# Refining a minibinder against FtsQ/DivIB

The target is the cell division protein FtsQ/DivIB from an unclassified Roseburia, possibly a single domain of it. The binder is a miniprotein of 71 residues.

Target sequence: MSVKSPHTLHVEVYEKGLLGYLYMDSLGQNVYFDKDGFVVEMSTDVIEGVPQITGLTCGEAVLYEKLDVSGKDTLKDLLAVTQTLKKYNLVPDTINYDDQGNVTLQYGTITVNLGQATSLTEKVVRMEKIMPNLEGLTGILHLEDWTEDTTDITFEKTA

Starting design: MVRRVDSDDEFNIRLIYWDEVNEDGDPLYHAYVDLYEGETADEIEERLRRFLARRGFRRRRTYFEVVELIQ

Predicted structure:
């Protein structure tokens, strides 16, 4: 029987936040990164609320080192996209990059085409206002051609 | 995690969450660990880690910082 001390230890406890993950075929694992782009977990687990990044080429993943994403400024752009989406409470299931750097987001049955990561905050603010109106629908929200001058936004129903 | 977490008599630990974040934006919890006589730092840490694991904390991403000893 352990004897209690009259003392209590106050400890702050935190979990390092996950910004996104990539699945790496070479490892057979999900590689999770934080807000600064550092690898913080590698496992077969799929963690709820963390978007999957697809379409990027990544070098060797090393735990606690910065993610080695191919392409000039691609990691920086990825971190900006994921952080901005998280800031507006719009974390998608997936973030896909095509060969030309065009970004596509998936939210259940809704696909969002962001195009290039330009005017990111403005596009995401529009998404925040529009997405509640799309609940229950299936289709594509087109933001790839949005600019301050053209401002056109279209939703293409596909089912 | 945004909900409050409470005590567990098995561990003599209270865990409190106030929708707080640290400087990096990570959810911040406060653990109050009632100590036993002769308990080493390693024993305290392991008891806290077992308590947290049962509450879904992942050991690989869970960090501690001692704030104070309450007498």
């Amino acid at each position: 029987m352990s004897v209690k001390s009259p003392h209590t230890l106050h400890v702050e406890v935190y979990e390092k936040g996950l910004l996104g993950y990539l699945y790496m075929d070479s490892l057979g694992q999900n590689v999770y990164f934080d807000k600064d782009g550092f690898v913080v977990e590698m496992s077969t687990d799929v963690i709820e609320g963390v978007p999957q990044i697809t379409g990027l080429t990544c070098g060797e993943a090393v735990l606690y080192e910065k993610l080695d994403v191919s392409g000039k400024d691609t990691l920086k752009d990825l971190l900006a996209v994921t952080q901005t989406l998280k800031k507006y409470n719009l974390v998608p299931d997936t973030i896909n990059y095509d060969d030309q750097g065009n970004v596509t987001l998936q939210y259940g049955t809704i696909t969002v085409n962001l195009g290039q990561a330009t005017s990111l905050t403005e596009k995401v603010v529009r998404m925040e206002k529009i997405m509640p109106n799309l609940e229950g629908l299936t289709g594509i929200l087109h933001l790839e051609d949005w600019t301050e001058d053209t401002t056109d936004i279209t939703f293409e129903k596909t089912a | 995690m945004v909900r409050r977490v409470d005590s567990d008599d098995e561990f003599n630990i209270r865990l409190i969450y106030w929708d707080e974040v640290n400087e990096d934006g990570d959810p911040l919890y406060h653990a109050y660990v009632d100590l036993y006589e002769g308990e080493t730092a390693d024993e305290i840490e392991e008891r806290l880690r077992r308590f947290l694991a049962r509450r879904g904390f992942r050991r690989r991403r869970t960090y501690f910082e001692v704030v104070e000893l309450i007498q």

In the starting design, the binder's third and fourth strands flank the target strand running from Thr8 to Glu15 and pair with it through backbone hydrogen bonds. Binder Leu48, Leu52 and Phe64 cover target Val11 and Val13, while the loop containing Arg58, Arg60 and Arg61 reaches toward target Glu41 and Asp45.

All structures and outcomes here are predictions from computation, and none has been tested by experiment. Each variant is built on and compared with the reference, the best design so far. Changes are always in the binder.

## Variant 1: positions 30, 31 and 70

After changing histidine 30 to phenylalanine, alanine 31 to proline and isoleucine 70 to phenylalanine, the binder is predicted to bind far more loosely. No reliable bound structure emerges.

In the reference, His30 hydrogen-bonds to target His10, while Ala31 and Ile70 pair with the backbone of target Val11 and Thr8. Proline lacks the amide hydrogen used in strand pairing, making it a plausible culprit, although the changes are not tested separately.

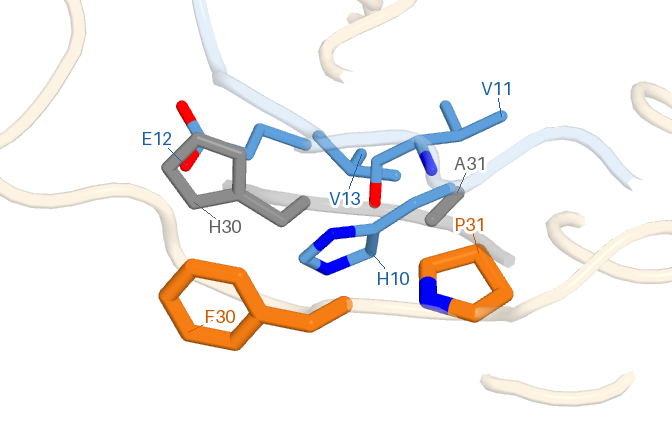
Alanine 31 to proline and histidine 30 to phenylalanine near target His10, Val11, Glu12 and Val13, with old side chains gray, new ones orange and target residues blue. In every panel, a dashed line is a polar contact in that particular model; the description keeps to bonds found in a majority of the models.

## Variant 2: positions 27 and 65

Should proline 27 to serine and glutamate 65 to aspartate be adopted, the target is expected to be held more tightly.

Pro27, in the third strand, only grazes the target, whereas Ser27 forms a backbone hydrogen bond with target Glu15. Asp65, in the fourth strand, still pairs with target Glu12 and remains near its negative charge. Binder Asn22 gains contact with target Tyr14, while Tyr29 and His30 lose some packing. Extended strand pairing may explain the gain, though neither change is isolated. This variant becomes the reference.

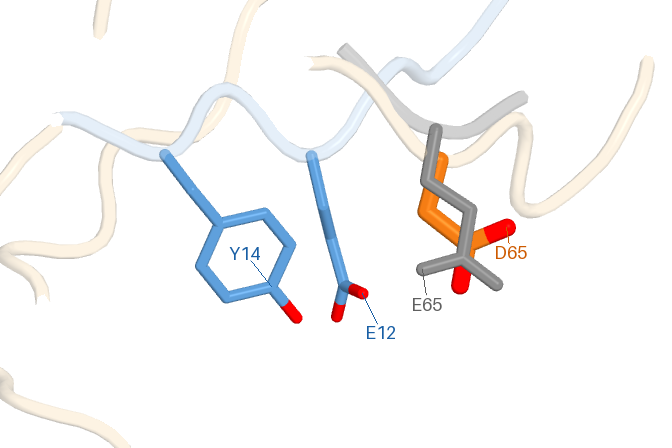
Glutamate 65 to aspartate beside target Glu12 and Tyr14.

## Variant 3: positions 14 and 58

The predicted outcome of changing arginine 14 to tryptophan and arginine 58 to isoleucine is a loss of binding.

Arg14, in the second strand, only brushes target Thr8, and tryptophan finds no lasting contact. Ile58 gives up the loop's salt bridges from this position to target Glu41 and Asp45 without replacing them. Either change could be responsible, and both are dropped.

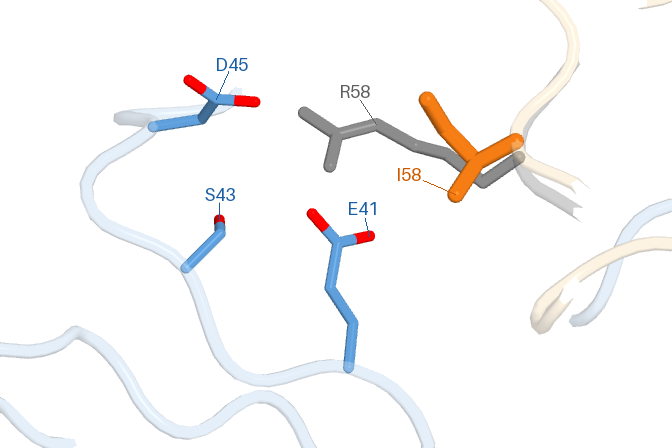
Arginine 58 to isoleucine near target Glu41, Ser43 and Asp45.

## Variant 4: position 33

For valine 33 to tryptophan, the prediction is weakened binding relative to the reference.

Trp33 keeps the third strand's backbone bond to target Leu9 and adds packing against Leu9 and Val11. However, binder Leu35 loses its backbone bond to target Ser5, and Tyr36 loses contact with target Ser2 and Val3. The bulky ring may gain local contact by displacing the neighboring loop. Valine stays.

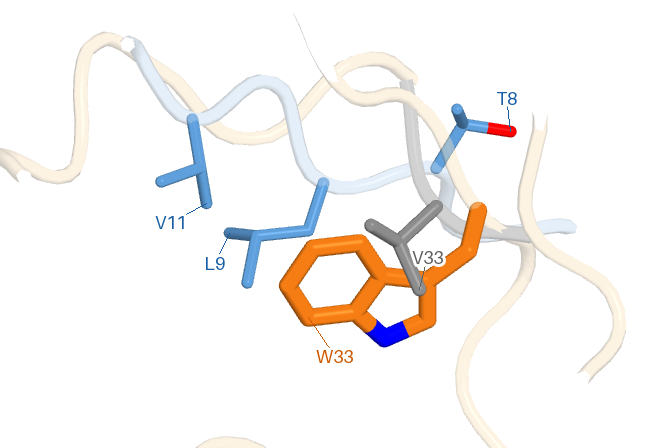
Valine 33 to tryptophan beside target Thr8, Leu9 and Val11.

## Variant 5: positions 27, 32 and 58

When serine 27 to leucine, tyrosine 32 to histidine and arginine 58 to glycine are introduced, predicted binding declines.

Leu27 preserves the backbone bond to target Glu15, and His32 still lies against target Thr8 and His10. Gly58 loses the salt bridges to target Glu41 and Asp45. Those lost bridges, a more flexible loop or the smaller ring at 32 could each contribute. The reference stands.

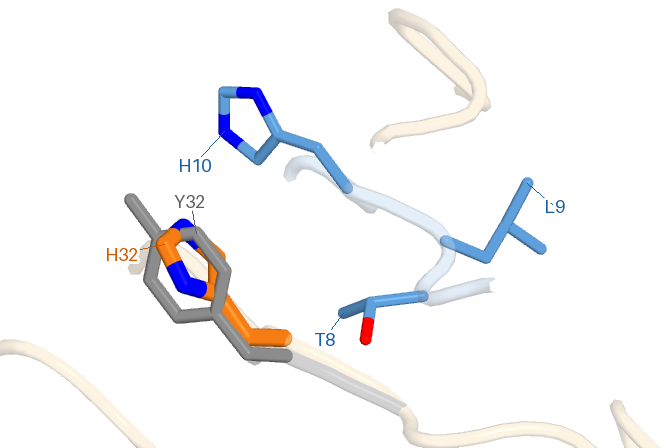
Tyrosine 32 to histidine beside target Thr8, Leu9 and His10.

## Variant 6: positions 56, 57 and 66

After changing glycine 56 to leucine, phenylalanine 57 to methionine and valine 66 to threonine, the binder is expected to bind about as before.

Loop position 56 remains at the fringe of target Glu15. Met57 keeps contact with Glu15 but loses target Val13. In the fourth strand, Thr66, similar in shape to valine, still rests on target Leu9. The set appears tolerated but is not kept.

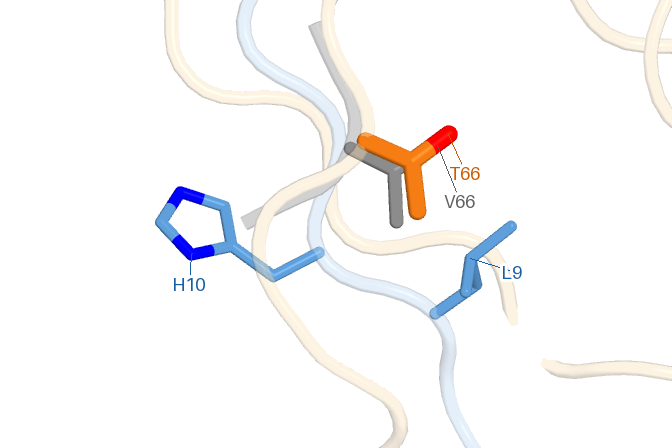
Valine 66 to threonine beside target Leu9 and His10.

## Variant 7: position 71

Should glutamine 71 to asparagine be adopted, the target is predicted to be held about equally tightly.

The terminal Gln71 skims target Pro6 and His7, while Asn71 packs against His7 and hydrogen-bonds to it. A bond at a potentially mobile chain end may be worth little. Glutamine stays.

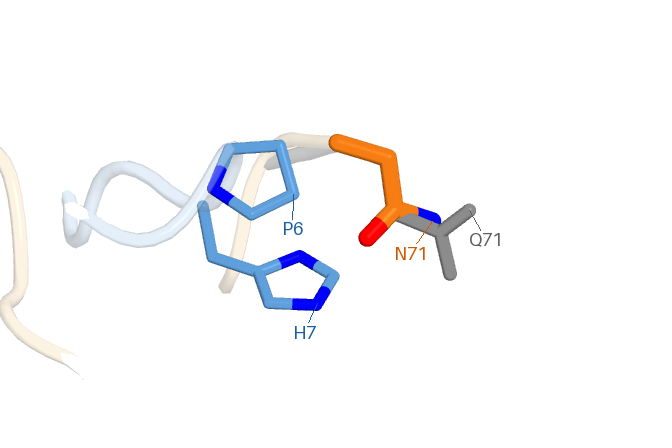
Glutamine 71 to asparagine near target Pro6 and His7.

## Variant 8: positions 31 and 63

The computed outcome of changing alanine 31 to methionine and tyrosine 63 to methionine is a loss of binding.

Both strand positions keep their backbone bonds. Met31 adds contact with target Val11 and Val13, but binder Leu48 loses Val11, suggesting crowding. Met63 loses the packing that tyrosine makes against target Tyr14 and Lys16. Either effect could matter, and neither change is kept.

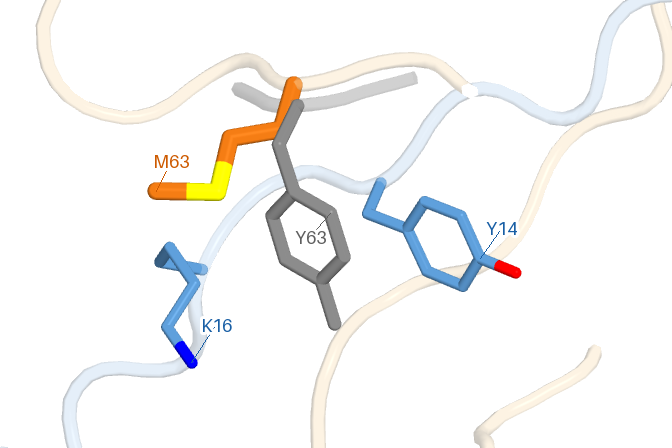
Tyrosine 63 to methionine beside target Tyr14 and Lys16.

## Variant 9: positions 29 and 31

With tyrosine 29 to phenylalanine and alanine 31 to lysine, binding is predicted to be greatly weakened. The model gives no dependable placement of the binder.

In the reference, these third-strand residues pair with target Val13 and Val11. Lysine would bring a long, charged side chain to that hydrophobic patch, a likelier problem than the loss of a hydroxyl at 29, though this remains an inference. Both changes are dropped.

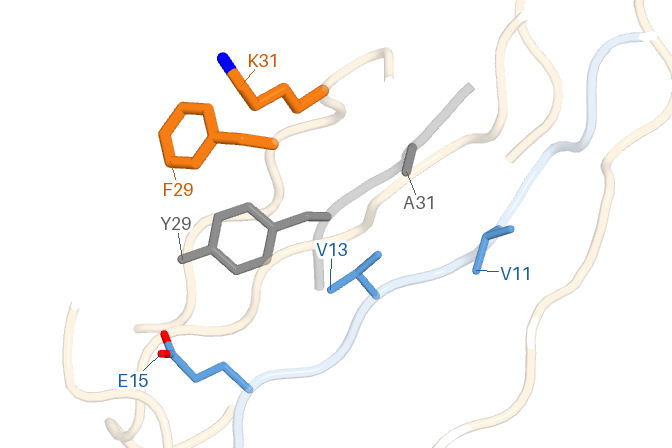
Tyrosine 29 to phenylalanine and alanine 31 to lysine, laid onto the earlier design's pose, near target Val11, Val13 and Glu15.

## Variant 10: position 60

When arginine 60 to serine is introduced into the reference, predicted binding improves greatly.

In the reference, this loop arginine simply rests on target Leu63. Ser60 keeps that contact, hydrogen-bonds to the backbone of target Val40, and uses its own backbone to bond with target Tyr64. A small polar side chain probably lets the loop settle against this surface. The gain belongs to this one change, and the variant becomes the reference.

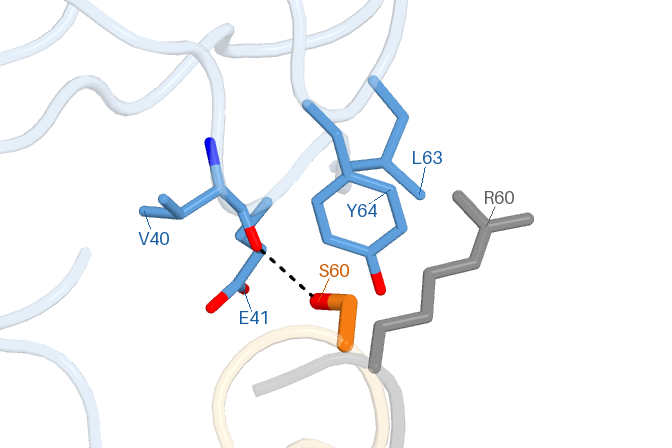
Arginine 60 to serine among target Val40, Glu41, Leu63 and Tyr64.

## Variant 11: positions 26 and 35

After changing aspartate 26 to asparagine and leucine 35 to methionine, the binder is predicted to bind more loosely.

These loop residues lie at opposite ends of the third strand. Neutral Asn26 still bonds to the backbone of target Gly17, but loses the salt bridge to Lys16 and contact with Glu15. Met35 keeps its backbone bonds but no longer reaches target Leu9. Either loss could count, and the reference stands.

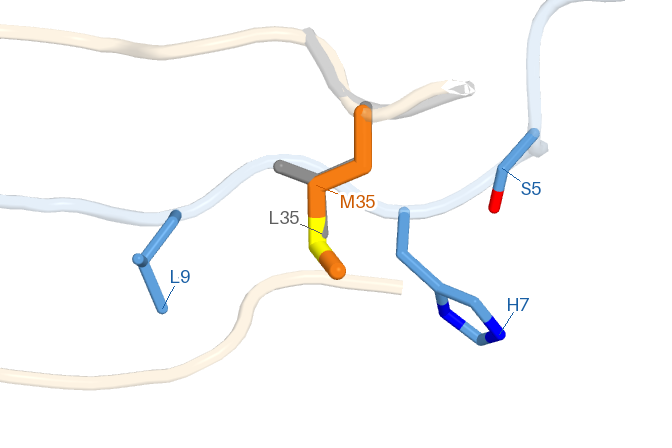
Leucine 35 to methionine near target Ser5, His7 and Leu9.

## Variant 12: position 63

Should tyrosine 63 to arginine be adopted, the target is expected to be held far more weakly.

Arg63 retains the backbone bond to target Tyr14 but loses the packing against Tyr14 and Lys16, and brings a positive charge toward that lysine. Methionine loses the same packing in variant 8, which suggests that the aromatic ring matters. Tyrosine stays.

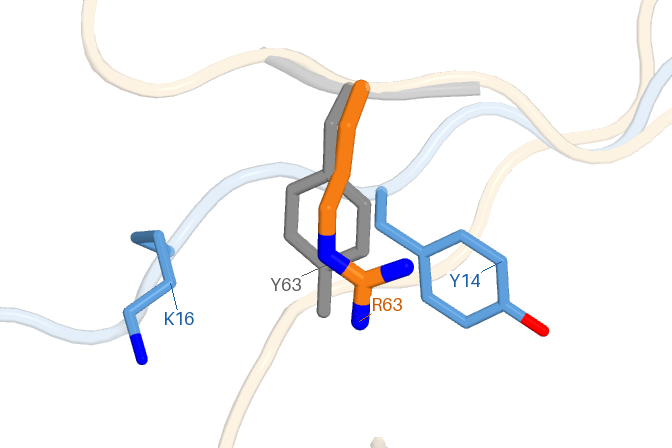
Tyrosine 63 to arginine beside target Tyr14 and Lys16.

## Variant 13: position 71

The predicted outcome of glutamine 71 to asparagine, now alongside Ser60, is no real change in binding.

Asn71 replaces glutamine's glancing contacts with a hydrogen bond from its backbone to target His7. As in variant 7, a bond at the terminus seems to add little, and the change is not kept.

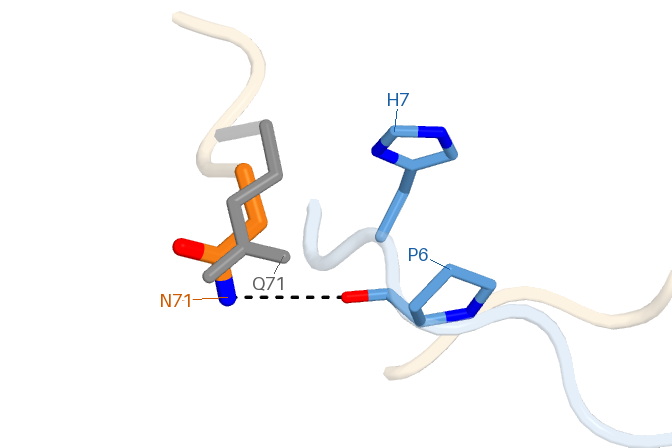
Glutamine 71 to asparagine beside target Pro6 and His7.

## Variant 14: positions 36, 58 and 62

For tyrosine 36 to asparagine, arginine 58 to glutamate and threonine 62 to isoleucine, the prediction is improved binding.

In the fourth strand, Ile62 packs against target Val13 and Glu15, where threonine makes little contact, while binder Phe57 lets go of Val13. Asn36 gives up most of tyrosine's contact with target Ser2 to Lys4. Glu58 trades the salt bridges to target Glu41 and Asp45 for a like charge near Glu41.

Hydrophobic packing by Ile62 may outweigh these apparent costs, but no change is isolated. Arg58's salt bridges are evidently dispensable here, which cautions against blaming variants 3 and 5 on their loss alone. This variant becomes the reference.

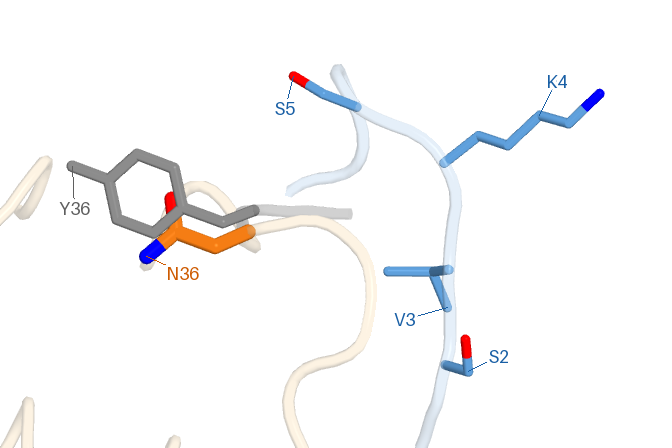
Tyrosine 36 to asparagine near target Ser2, Val3, Lys4 and Ser5.

## Variant 15: position 32

When tyrosine 32 to phenylalanine is introduced, predicted binding declines sharply.

The third-strand ring still lies against target Thr8 and His10, so local contacts do not explain why the hydroxyl matters. Elsewhere, binder Leu35 loses target Leu9, and Ser60 loses its bond to target Val40, perhaps reflecting a wider shift. Tyrosine stays.

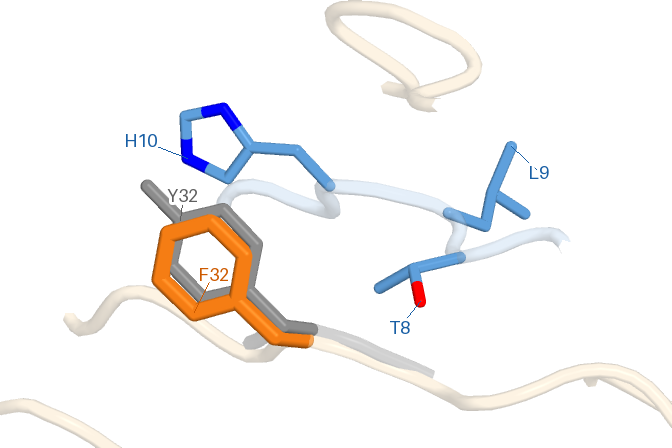
Tyrosine 32 to phenylalanine beside target Thr8, Leu9 and His10.

## Variant 16: position 64

After changing phenylalanine 64 to histidine, the binder is expected to bind far more loosely.

His64 still touches target Val11 and Val13 from the fourth strand, though binder Leu35 loses target Leu9. Placing a polar ring against these valines probably costs hydration without supplying hydrogen-bond partners. Phenylalanine stays.

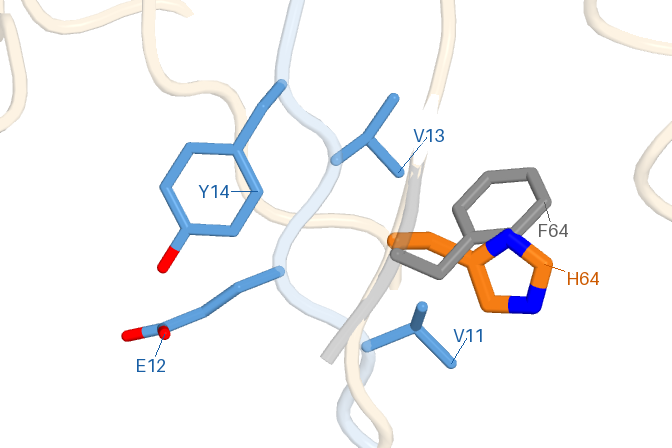
Phenylalanine 64 to histidine beside target Val11, Glu12, Val13 and Tyr14.

## Variant 17: position 61

Should arginine 61 to lysine be adopted, the target is predicted to be held far more weakly.

From its loop, Arg61 forms salt bridges with target Glu15 and Glu41, packs against Leu18 and Val40, and bonds to the backbone of Lys16. Lysine keeps only the backbone pairing with Lys16 and the contact with Val40. Charge alone seems insufficient: arginine's broad guanidinium group can engage several partners at once. Arginine stays.

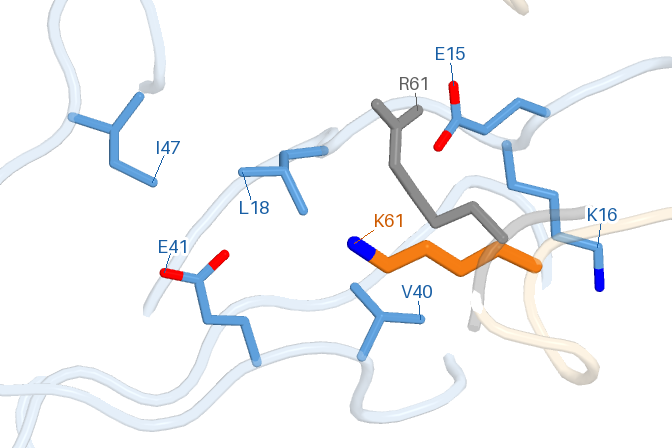
Arginine 61 to lysine among target Glu15, Lys16, Leu18, Val40, Glu41 and Ile47.

## The final design

The best design overall is variant 14, carrying Ser27, Asn36, Glu58, Ser60, Ile62 and Asp65. Its interface is modelled with confidence, and it is predicted to bind far better than the starting design.

Final sequence: MVRRVDSDDEFNIRLIYWDEVNEDGDSLYHAYVDLNEGETADEIEERLRRFLARRGFERSRIYFDVVELIQ

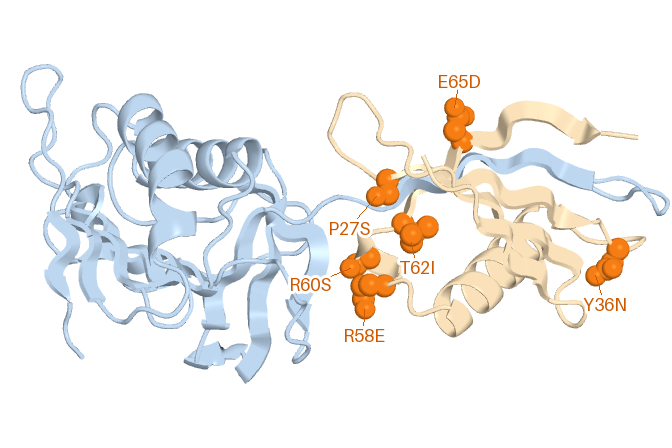
The final complex, with the target pale blue, the binder pale orange and side chains that differ from the start as orange spheres.

## What this target wants

The predictions favor a binder that pairs with both edges of the target strand from Thr8 to Glu15 and covers its Leu9, Val11 and Val13 with hydrophobic side chains. Binder Phe64 is important here, supported by Leu35, Leu48, Leu52 and probably Ile62. Tyrosine is favored at binder position 63, against target Tyr14 and Lys16, and at 32, against target Thr8 and His10.

In the binder's loop, the predictions favor a small hydrogen-bonding serine at 60, beside target Val40 and Tyr64, and arginine at 61, bridging target Glu15 and Glu41. Position 58 need not be positive, and extra bonds at 71 offer little.

The predictions argue against tryptophan at 33 and a polar ring at 64. Alanine is the safest choice at 31, where every replacement fares worse, although always alongside other changes. Even conservative swaps, such as phenylalanine at 32 or lysine at 61, are best avoided.